# Side-chain replacements in a nanobody against Veg protein

This site on the Veg protein of *Fastidiosipila sanguinis* posed a mixed chemical problem. Basic and acidic side chains lay beside a strand with available backbone groups and a partly nonpolar helical surface, so a binder had to accommodate charge, hydrogen bonding and shape together. All structures and outcomes here were computed by a prediction model, and none was measured.

Target sequence: MCKKDIEACIGKKVRLKTNGGRKRTIIREGIVEDCYPKVFTVRCIRKSQDDPELVTYSYIDILTDTVEIAVEPEAAEIIQENYAKLEEAIKKENEAIIAAKKAEAEEAKDSEVLED

Starting nanobody: QVQLVESGGGLVQAGGSLRLSCAASGFIGSGYSGHWYRQAPGKEREWVAAISDSGDTKHYADSVKGRFTISRDNAKNTVYLQMNSLKPEDTAVYYCNVDRRYGGTLRAYYWGQGTQVTVSA

Here is the predicted structure of the unmutated complex.
């Protein structure tokens, strides 16, 4: 899920917000360049020679909200569509679980069927 | 779908104050982070301030700290920027930016059209 979402952002402008923990939030903008099994790279827009050009981020940091990644508007529609599909899939799975539990309860009752 | 309507810009004398508003509508709800950016003529767009979805956490660029206050009213889905002690170098187009989480790892951001702030000497 996370890797697929970031792969969809290859070549796209993203904003990365690192929650620094102490007192400083670091915000970078850049283009997602490459995705690897556990990490991805962003070619960052540099404002000075001291700013890094290529920064590596891990998917774990995204999943734990240590780093927040946001995408530009054109990509947001793809993310929204995927989110809606996920919500529908979760809803269908929950309905199936409830139906299965209800069927189990009804089957348990019916196992005591009397010859009426 | 998501719409951001900025307002409150204008012309003001140095030392004056303005309050910018960014009203959000559409599916965004109140679970979004708010930001203000600005772009002065001939310069790159720069971040100014950020506020968390609850409003409890706020951050400011050094150039505006102590003079600008970001806030929000979640009942109105509106983010504000109170700008006090304005200086001519604060002259810029101010842009609202919001972002929200989509069910997991990615957030999506949306830009407003911008509102002009001009500070005269």
């Amino acid at each position: 899920m996370c890797k697929k979402d970031i792969e969809a952002c290859i070549g796209k402008k993203v904003r990365l917000k690192t929650n620094g923990g102490r007192k400083r939030t670091i915000i970078r903008e850049g283009i997602v360049e490459d995705c690897y099994p556990k990490v991805f790279t962003v070619r960052c827009i540099r404002k000075s020679q001291d700013d890094p050009e290529l920064v590596t981020y891990s998917y774990i940091d995204i999943l734990t909200d240590t780093v927040e990644i946001a995408v530009e508007p054109e990509a947001a529609e793809i993310i929204q569509e995927n989110y809606a599909k996920l919500e529908e899939a979760i809803k269908k799975e929950n309905e199936a679980i409830i139906a299965a539990k209800k069927a189990e309860a009804e089957e348990a009752k019916d196992s005591e069927v009397l010859e009426d | 779908q998501v719409q951001l309507v900025e307002s409150g810009g204008g012309l003001v004398q140095a030392g004056g104050s303005l309050r910018l508003s960014c009203a959000a509508s559409g599916f965004i709800g109140s679970g979004y982070s708010g930001h203000w950016y600005r772009q002065a003529p001939g310069k790159e767009r720069e971040w100014v301030a950020a506020i968390s979805d609850s409003g409890d956490t706020k951050h400011y660029a050094d150039s505006v700290k102590g003079r600008f206050t970001i806030s929000r009213d979640n009942a109105k889905n509106t983010v504000y920027l109170q700008m006090n002690s304005l200086k001519p170098e604060d002259t810029a187009v101010y842009y609202c930016n919001v972002d929200r989480r989509y069910g997991g790892t990615l957030r999506a951001y949306y830009w407003g059209q911008g509102t002009q702030v001009t500070v005269s000497a």

Numbering is sequential along each chain, without antibody conventions. Each mutant was built on, and compared with, the best design so far, called the reference. Replacements are always in the binder.

## L106I/A108P

With L106I/A108P, predicted binding rose. In CDR3, I106 kept leucine's packing against target D5, C9 and I79 and exchanged I69 for V71. P108 settled against target A76, which alanine had only grazed, and binder D99 gained contact with target A70. Proline may have stiffened the loop, but the two contributions were not separated. This mutant became the reference.

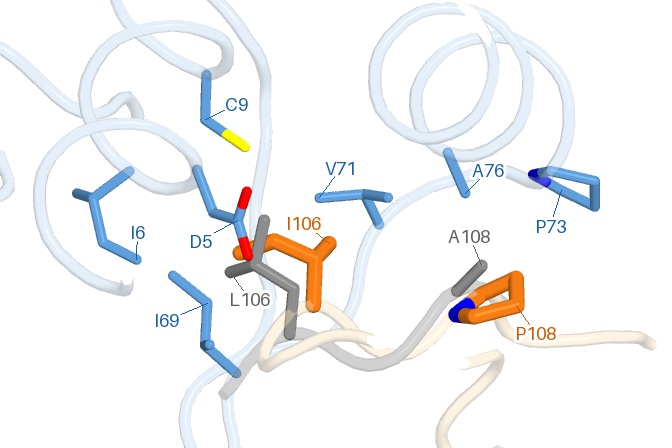
L106I/A108P near target D5, C9, V71 and A76, with old side chains gray, new ones orange and target residues blue. Dashes in these pictures mark polar contacts in a single prediction; the discussion ignores those that don't recur across predictions.

## P108A/Y109Q

When P108A/Y109Q was introduced, predicted binding declined sharply, leaving no reliable pose. Y109 had lain against target R15, A70, V71 and E72, with a backbone hydrogen bond to V71. Because the starting design had accommodated A108, losing the aromatic ring was the likelier cause.

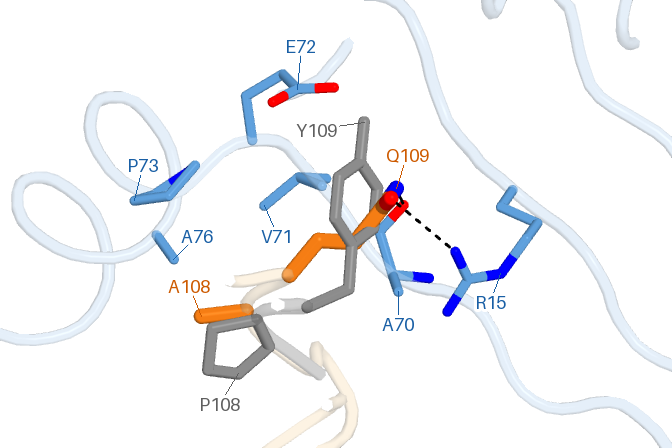
P108A/Y109Q with target R15, V71, E72 and A76.

## R101K/T105G

The modelled effect of R101K/T105G was negligible. Lysine preserved the salt bridge to target D65. Glycine gave up threonine's packing on target C2 and I62 and its hydrogen bond to D5, while binder I106 gained target I6. Those threonine contacts appeared dispensable, but the reference stayed unchanged.

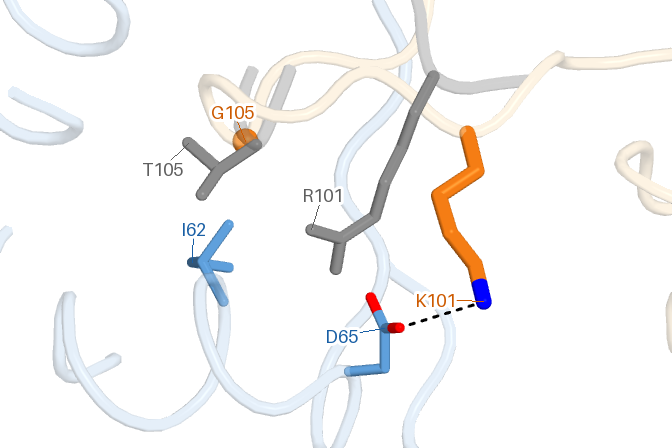
R101K/T105G near target I62 and D65, with the old binder overlaid on the new pose.

## R101I/Y109T

The predicted outcome of R101I/Y109T was a large loss, and the binder could not be placed with confidence. Isoleucine could not supply R101's charge opposite target D65, and threonine was too small to cover Y109's surface. Either could have been responsible.

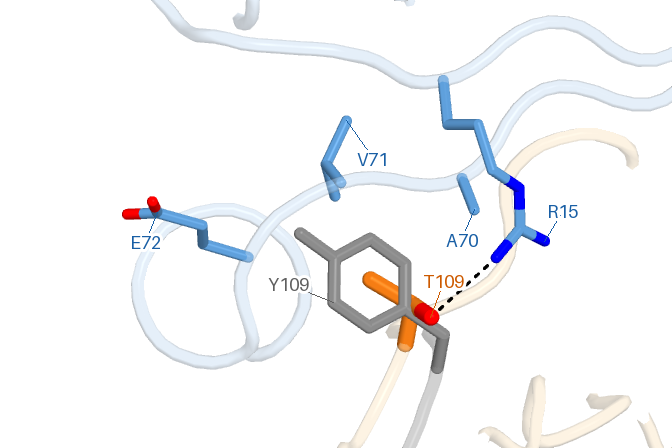
Y109T with target R15, A70, V71 and E72.

## H35Y/S52T

H35Y/S52T gave steady predicted binding and was not kept. In CDR1, Y35 lost histidine's hydrogen bond to target R15 but packed against both R15 and I27, perhaps compensating. T52 in CDR2 only brushed target K17, as serine had, and binder P108 lost contact with target A76.

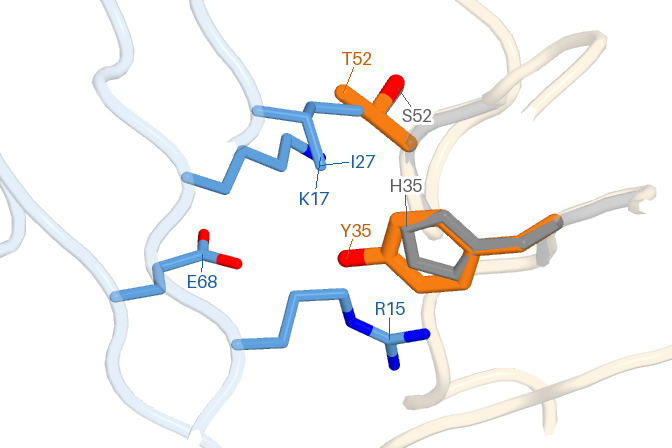
H35Y/S52T near target R15, K17 and I27, with the old binder overlaid on the new pose.

## H35R/A50S

For predicted binding, H35R/A50S was strongly detrimental, and no dependable complex emerged. Arginine put a positive charge where histidine had hydrogen-bonded to target R15, making repulsion plausible. A50 had made only glancing contact with target K17, though its replacement could have contributed.

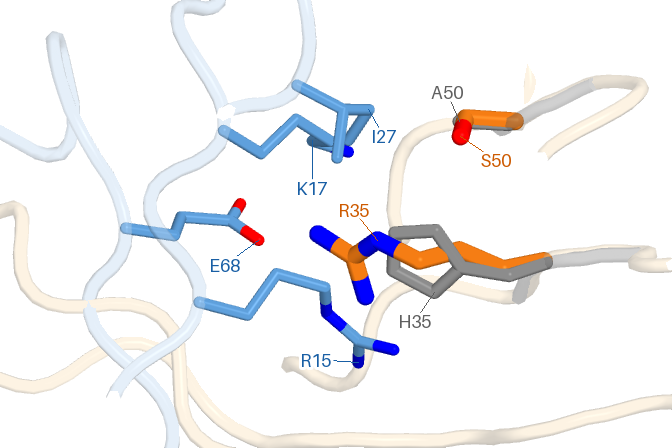
H35R/A50S overlaid on the earlier pose, near target R15, K17 and I27.

## H35N/R107K

With H35N/R107K, predicted binding dropped steeply and the pose became uncertain. R107 had packed on target E68 and A70, formed a salt bridge with E68, and paired its backbone with I69 and V71. Lysine retained the charge without the broad guanidinium group, while asparagine removed the ring beside target R15. Neither effect was isolated.

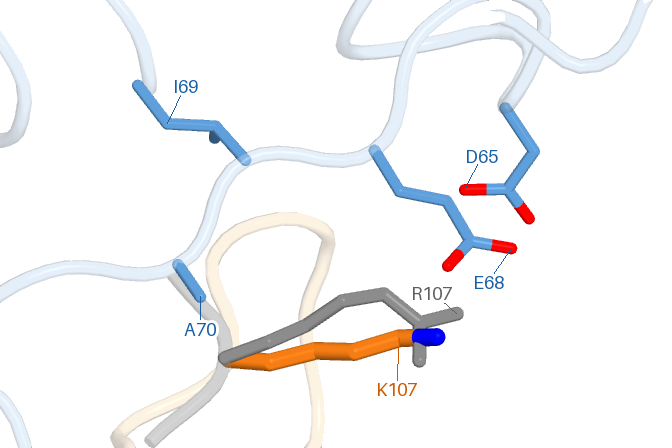
R107K with target D65, E68, I69 and A70.

## D99G/P108T

Introducing D99G/P108T greatly weakened predicted binding, with no trustworthy placement. Glycine removed the salt bridge to target R15, and threonine replaced the proline resting on target A76. Any relief from taking D99's negative charge away from target E68 was apparently insufficient.

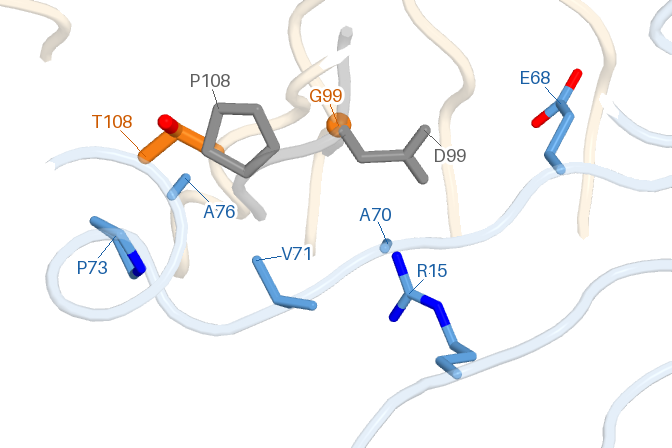
D99G/P108T overlaid on the earlier pose, near target R15, E68 and A76.

## S33N/S52N

S33N/S52N left modelled engagement comparable to the reference, which was retained. N33 hydrogen-bonded to target E68 as serine had, suggesting that either small polar group served. N52 made no consistent contact, but serine had scarcely reached target K17 anyway.

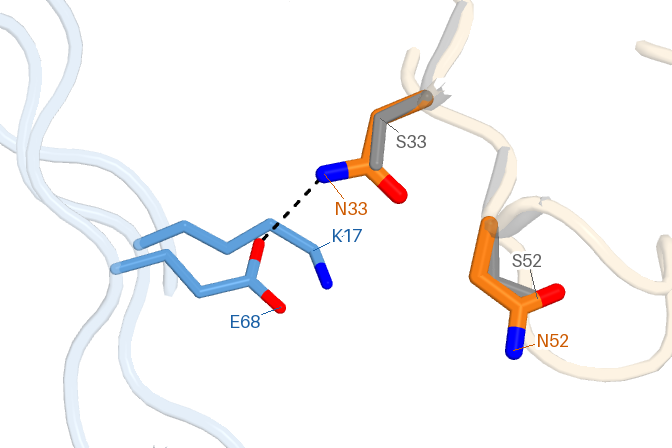
S33N/S52N near target K17 and E68, with the old binder overlaid on the new pose.

## H35W/I106H

The computed outcome of H35W/I106H was a severe loss, without a credible pose. Histidine brought a polar ring to the largely nonpolar patch where I106 had met target D5, C9, V71 and I79. Tryptophan may also have crowded target R15, although the smaller tyrosine had been accommodated.

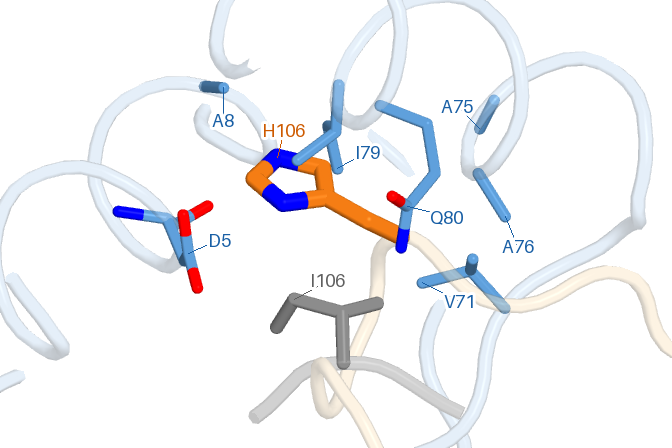
I106H overlaid on the earlier pose, near target D5, V71 and I79.

## R107L/Y110V

R107L/Y110V gave much looser predicted binding and an unresolved placement. Leucine could not reproduce the salt bridge to target E68, and valine removed the ring that had rested on target P73. Both were plausible liabilities.

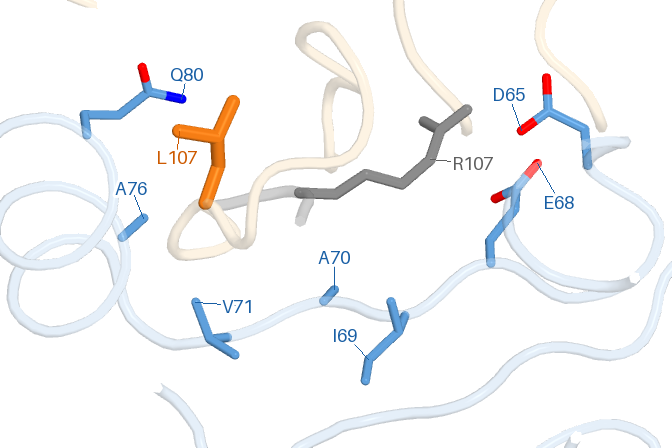
R107L overlaid on the earlier pose, near target D65, E68 and A70.

## R107Y/Y109Q

R107Y/Y109Q was highly detrimental in the prediction, which found no convincing arrangement. It changed both residues whose backbones paired with the target strand at I69 and V71, removing a charge from one and a ring from the other. Those side chains may have helped hold the pairing in place.

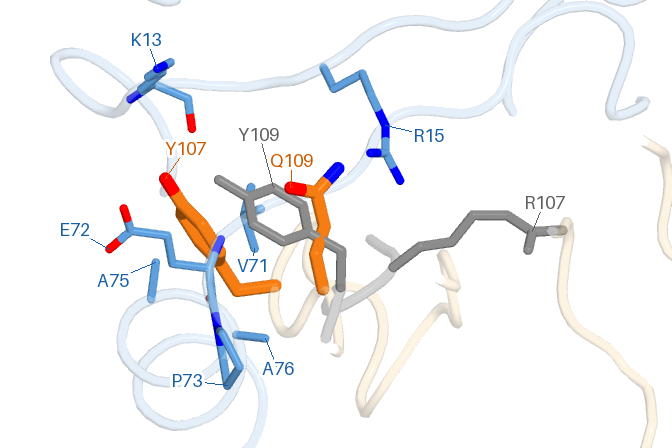
R107Y/Y109Q overlaid on the earlier pose, near target R15, V71 and E72.

## T105N/Y109V

With T105N/Y109V, modelled binding fell far below the reference, and the pose was unreliable. Position 105 had already tolerated glycine, so suspicion fell on valine, which lacked tyrosine's reach across target A70, V71 and E72. A poor fit of asparagine near target D5 and I62 remained possible.

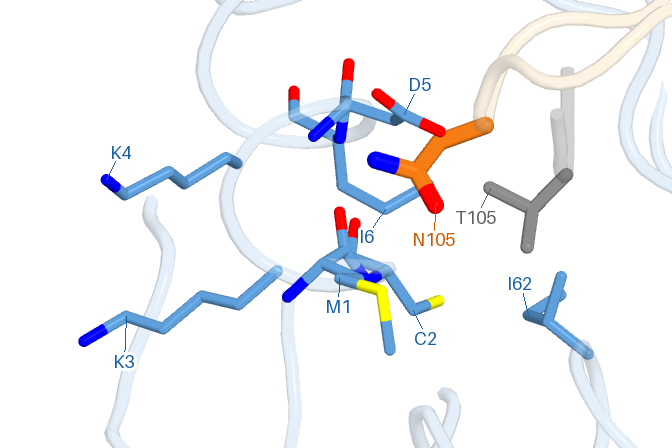
T105N overlaid on the earlier pose, near target C2, D5 and I62.

## Y102V/T105G

When Y102V/T105G was introduced, predicted binding improved. V102 packed against target Q80, which tyrosine only skimmed in the reference. G105 again surrendered threonine's contacts, merely grazing target I62 and I69. Glycine had been neutral alongside R101K, hinting that the compact valine helped, although it was never tested alone. This mutant became the reference.

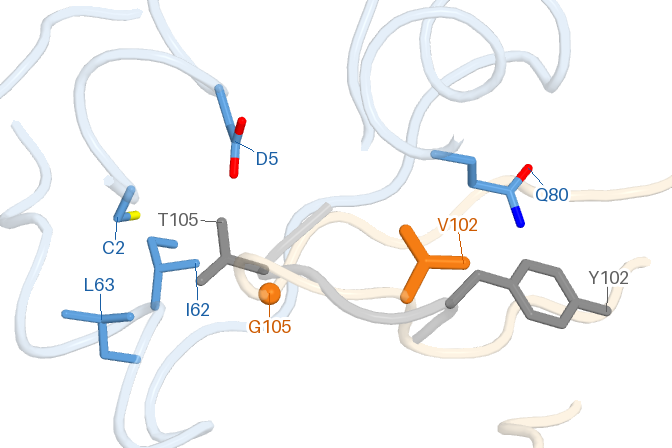
Y102V/T105G with target C2, D5, I62 and Q80.

## R107Y/P108A

R107Y/P108A greatly reduced modelled engagement. Y107 kept the backbone hydrogen bonds to target I69 and V71 but lost the salt bridges that arginine now made to both D65 and E68. A108 drew back from target A76, and binder H35 and Y37 lost their hold on target R15. Backbone pairing alone was apparently not enough.

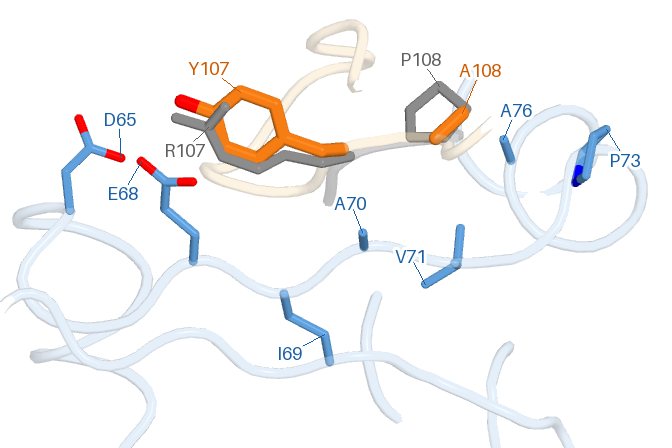
R107Y/P108A with target D65, E68, V71 and A76.

## R107Y/Y109Q with V102 and G105

On the updated reference, the predicted outcome of R107Y/Y109Q was again a large loss with no settled pose. V102 and G105 did not make up for removing the charge facing target D65 and E68 together with the ring over A70, V71 and E72.

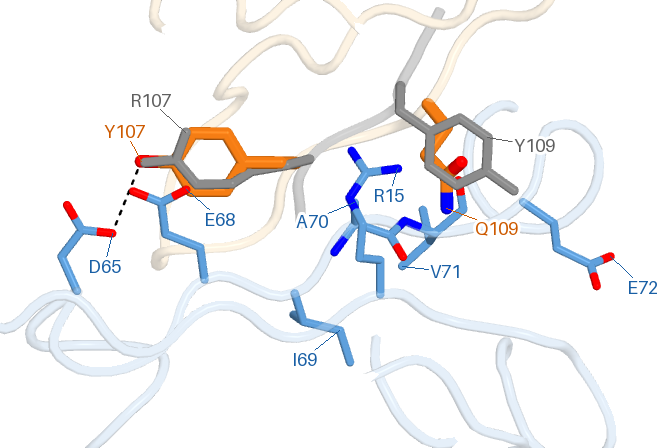
R107Y/Y109Q with target D65, E68, V71 and E72.

## G103R/R107Y

G103R/R107Y gave far weaker predicted binding. Where glycine had made only marginal contacts, R103 formed a salt bridge to target E87 and a hydrogen bond involving backbone with Q80. Y107 again kept the strand pairing but lost both salt bridges. The new ion pair seemingly could not replace them, though R103 may have carried its own cost.

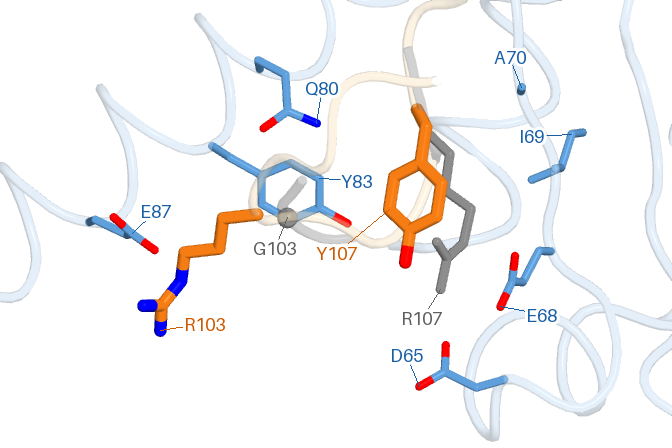
G103R/R107Y with target D65, E68, Q80 and E87.

## The final design and the target's preferences

The best design combined Y102V/T105G/L106I/A108P. Its predicted binding was far better than that of the start, with moderate confidence in the interface.

Final nanobody: QVQLVESGGGLVQAGGSLRLSCAASGFIGSGYSGHWYRQAPGKEREWVAAISDSGDTKHYADSVKGRFTISRDNAKNTVYLQMNSLKPEDTAVYYCNVDRRVGGGIRPYYWGQGTQVTVSA

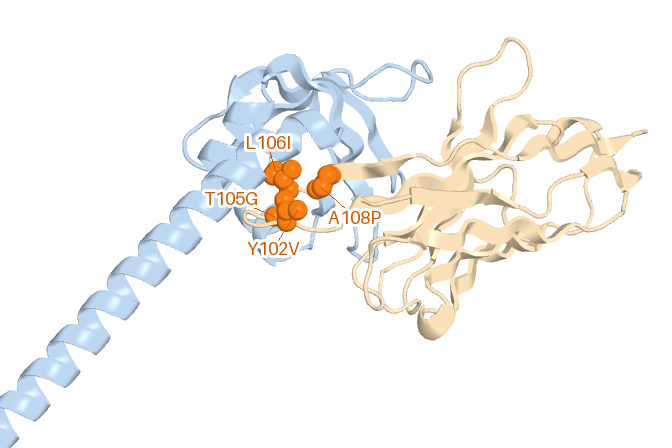
The final complex, with the target pale blue, the binder pale orange and side chains changed from the start as orange spheres.

The predictions favored a CDR3 paired with the target strand at I69 and V71, with arginine at binder position 107 facing target D65 and E68, and tyrosine at 109 covering A70 to E72. Every mutant that altered either position fared much worse, although each carried a second replacement.

Around this core, they favored compact nonpolar residues: binder V102 on target Q80, I106 against V71 and I79, and P108 on A76. Target R15 was met by binder D99, H35, Y37 and N97, and target D65 accepted arginine or lysine at 101. Binder positions 33 and 52 tolerated small polar alternatives, 35 accepted tyrosine, and 105 needed no side chain.

On this evidence, the changes to avoid were positive charge beside target R15, a polar ring at binder 106, removal of the charges at 99, 101 or 107, and loss of the ring at 109.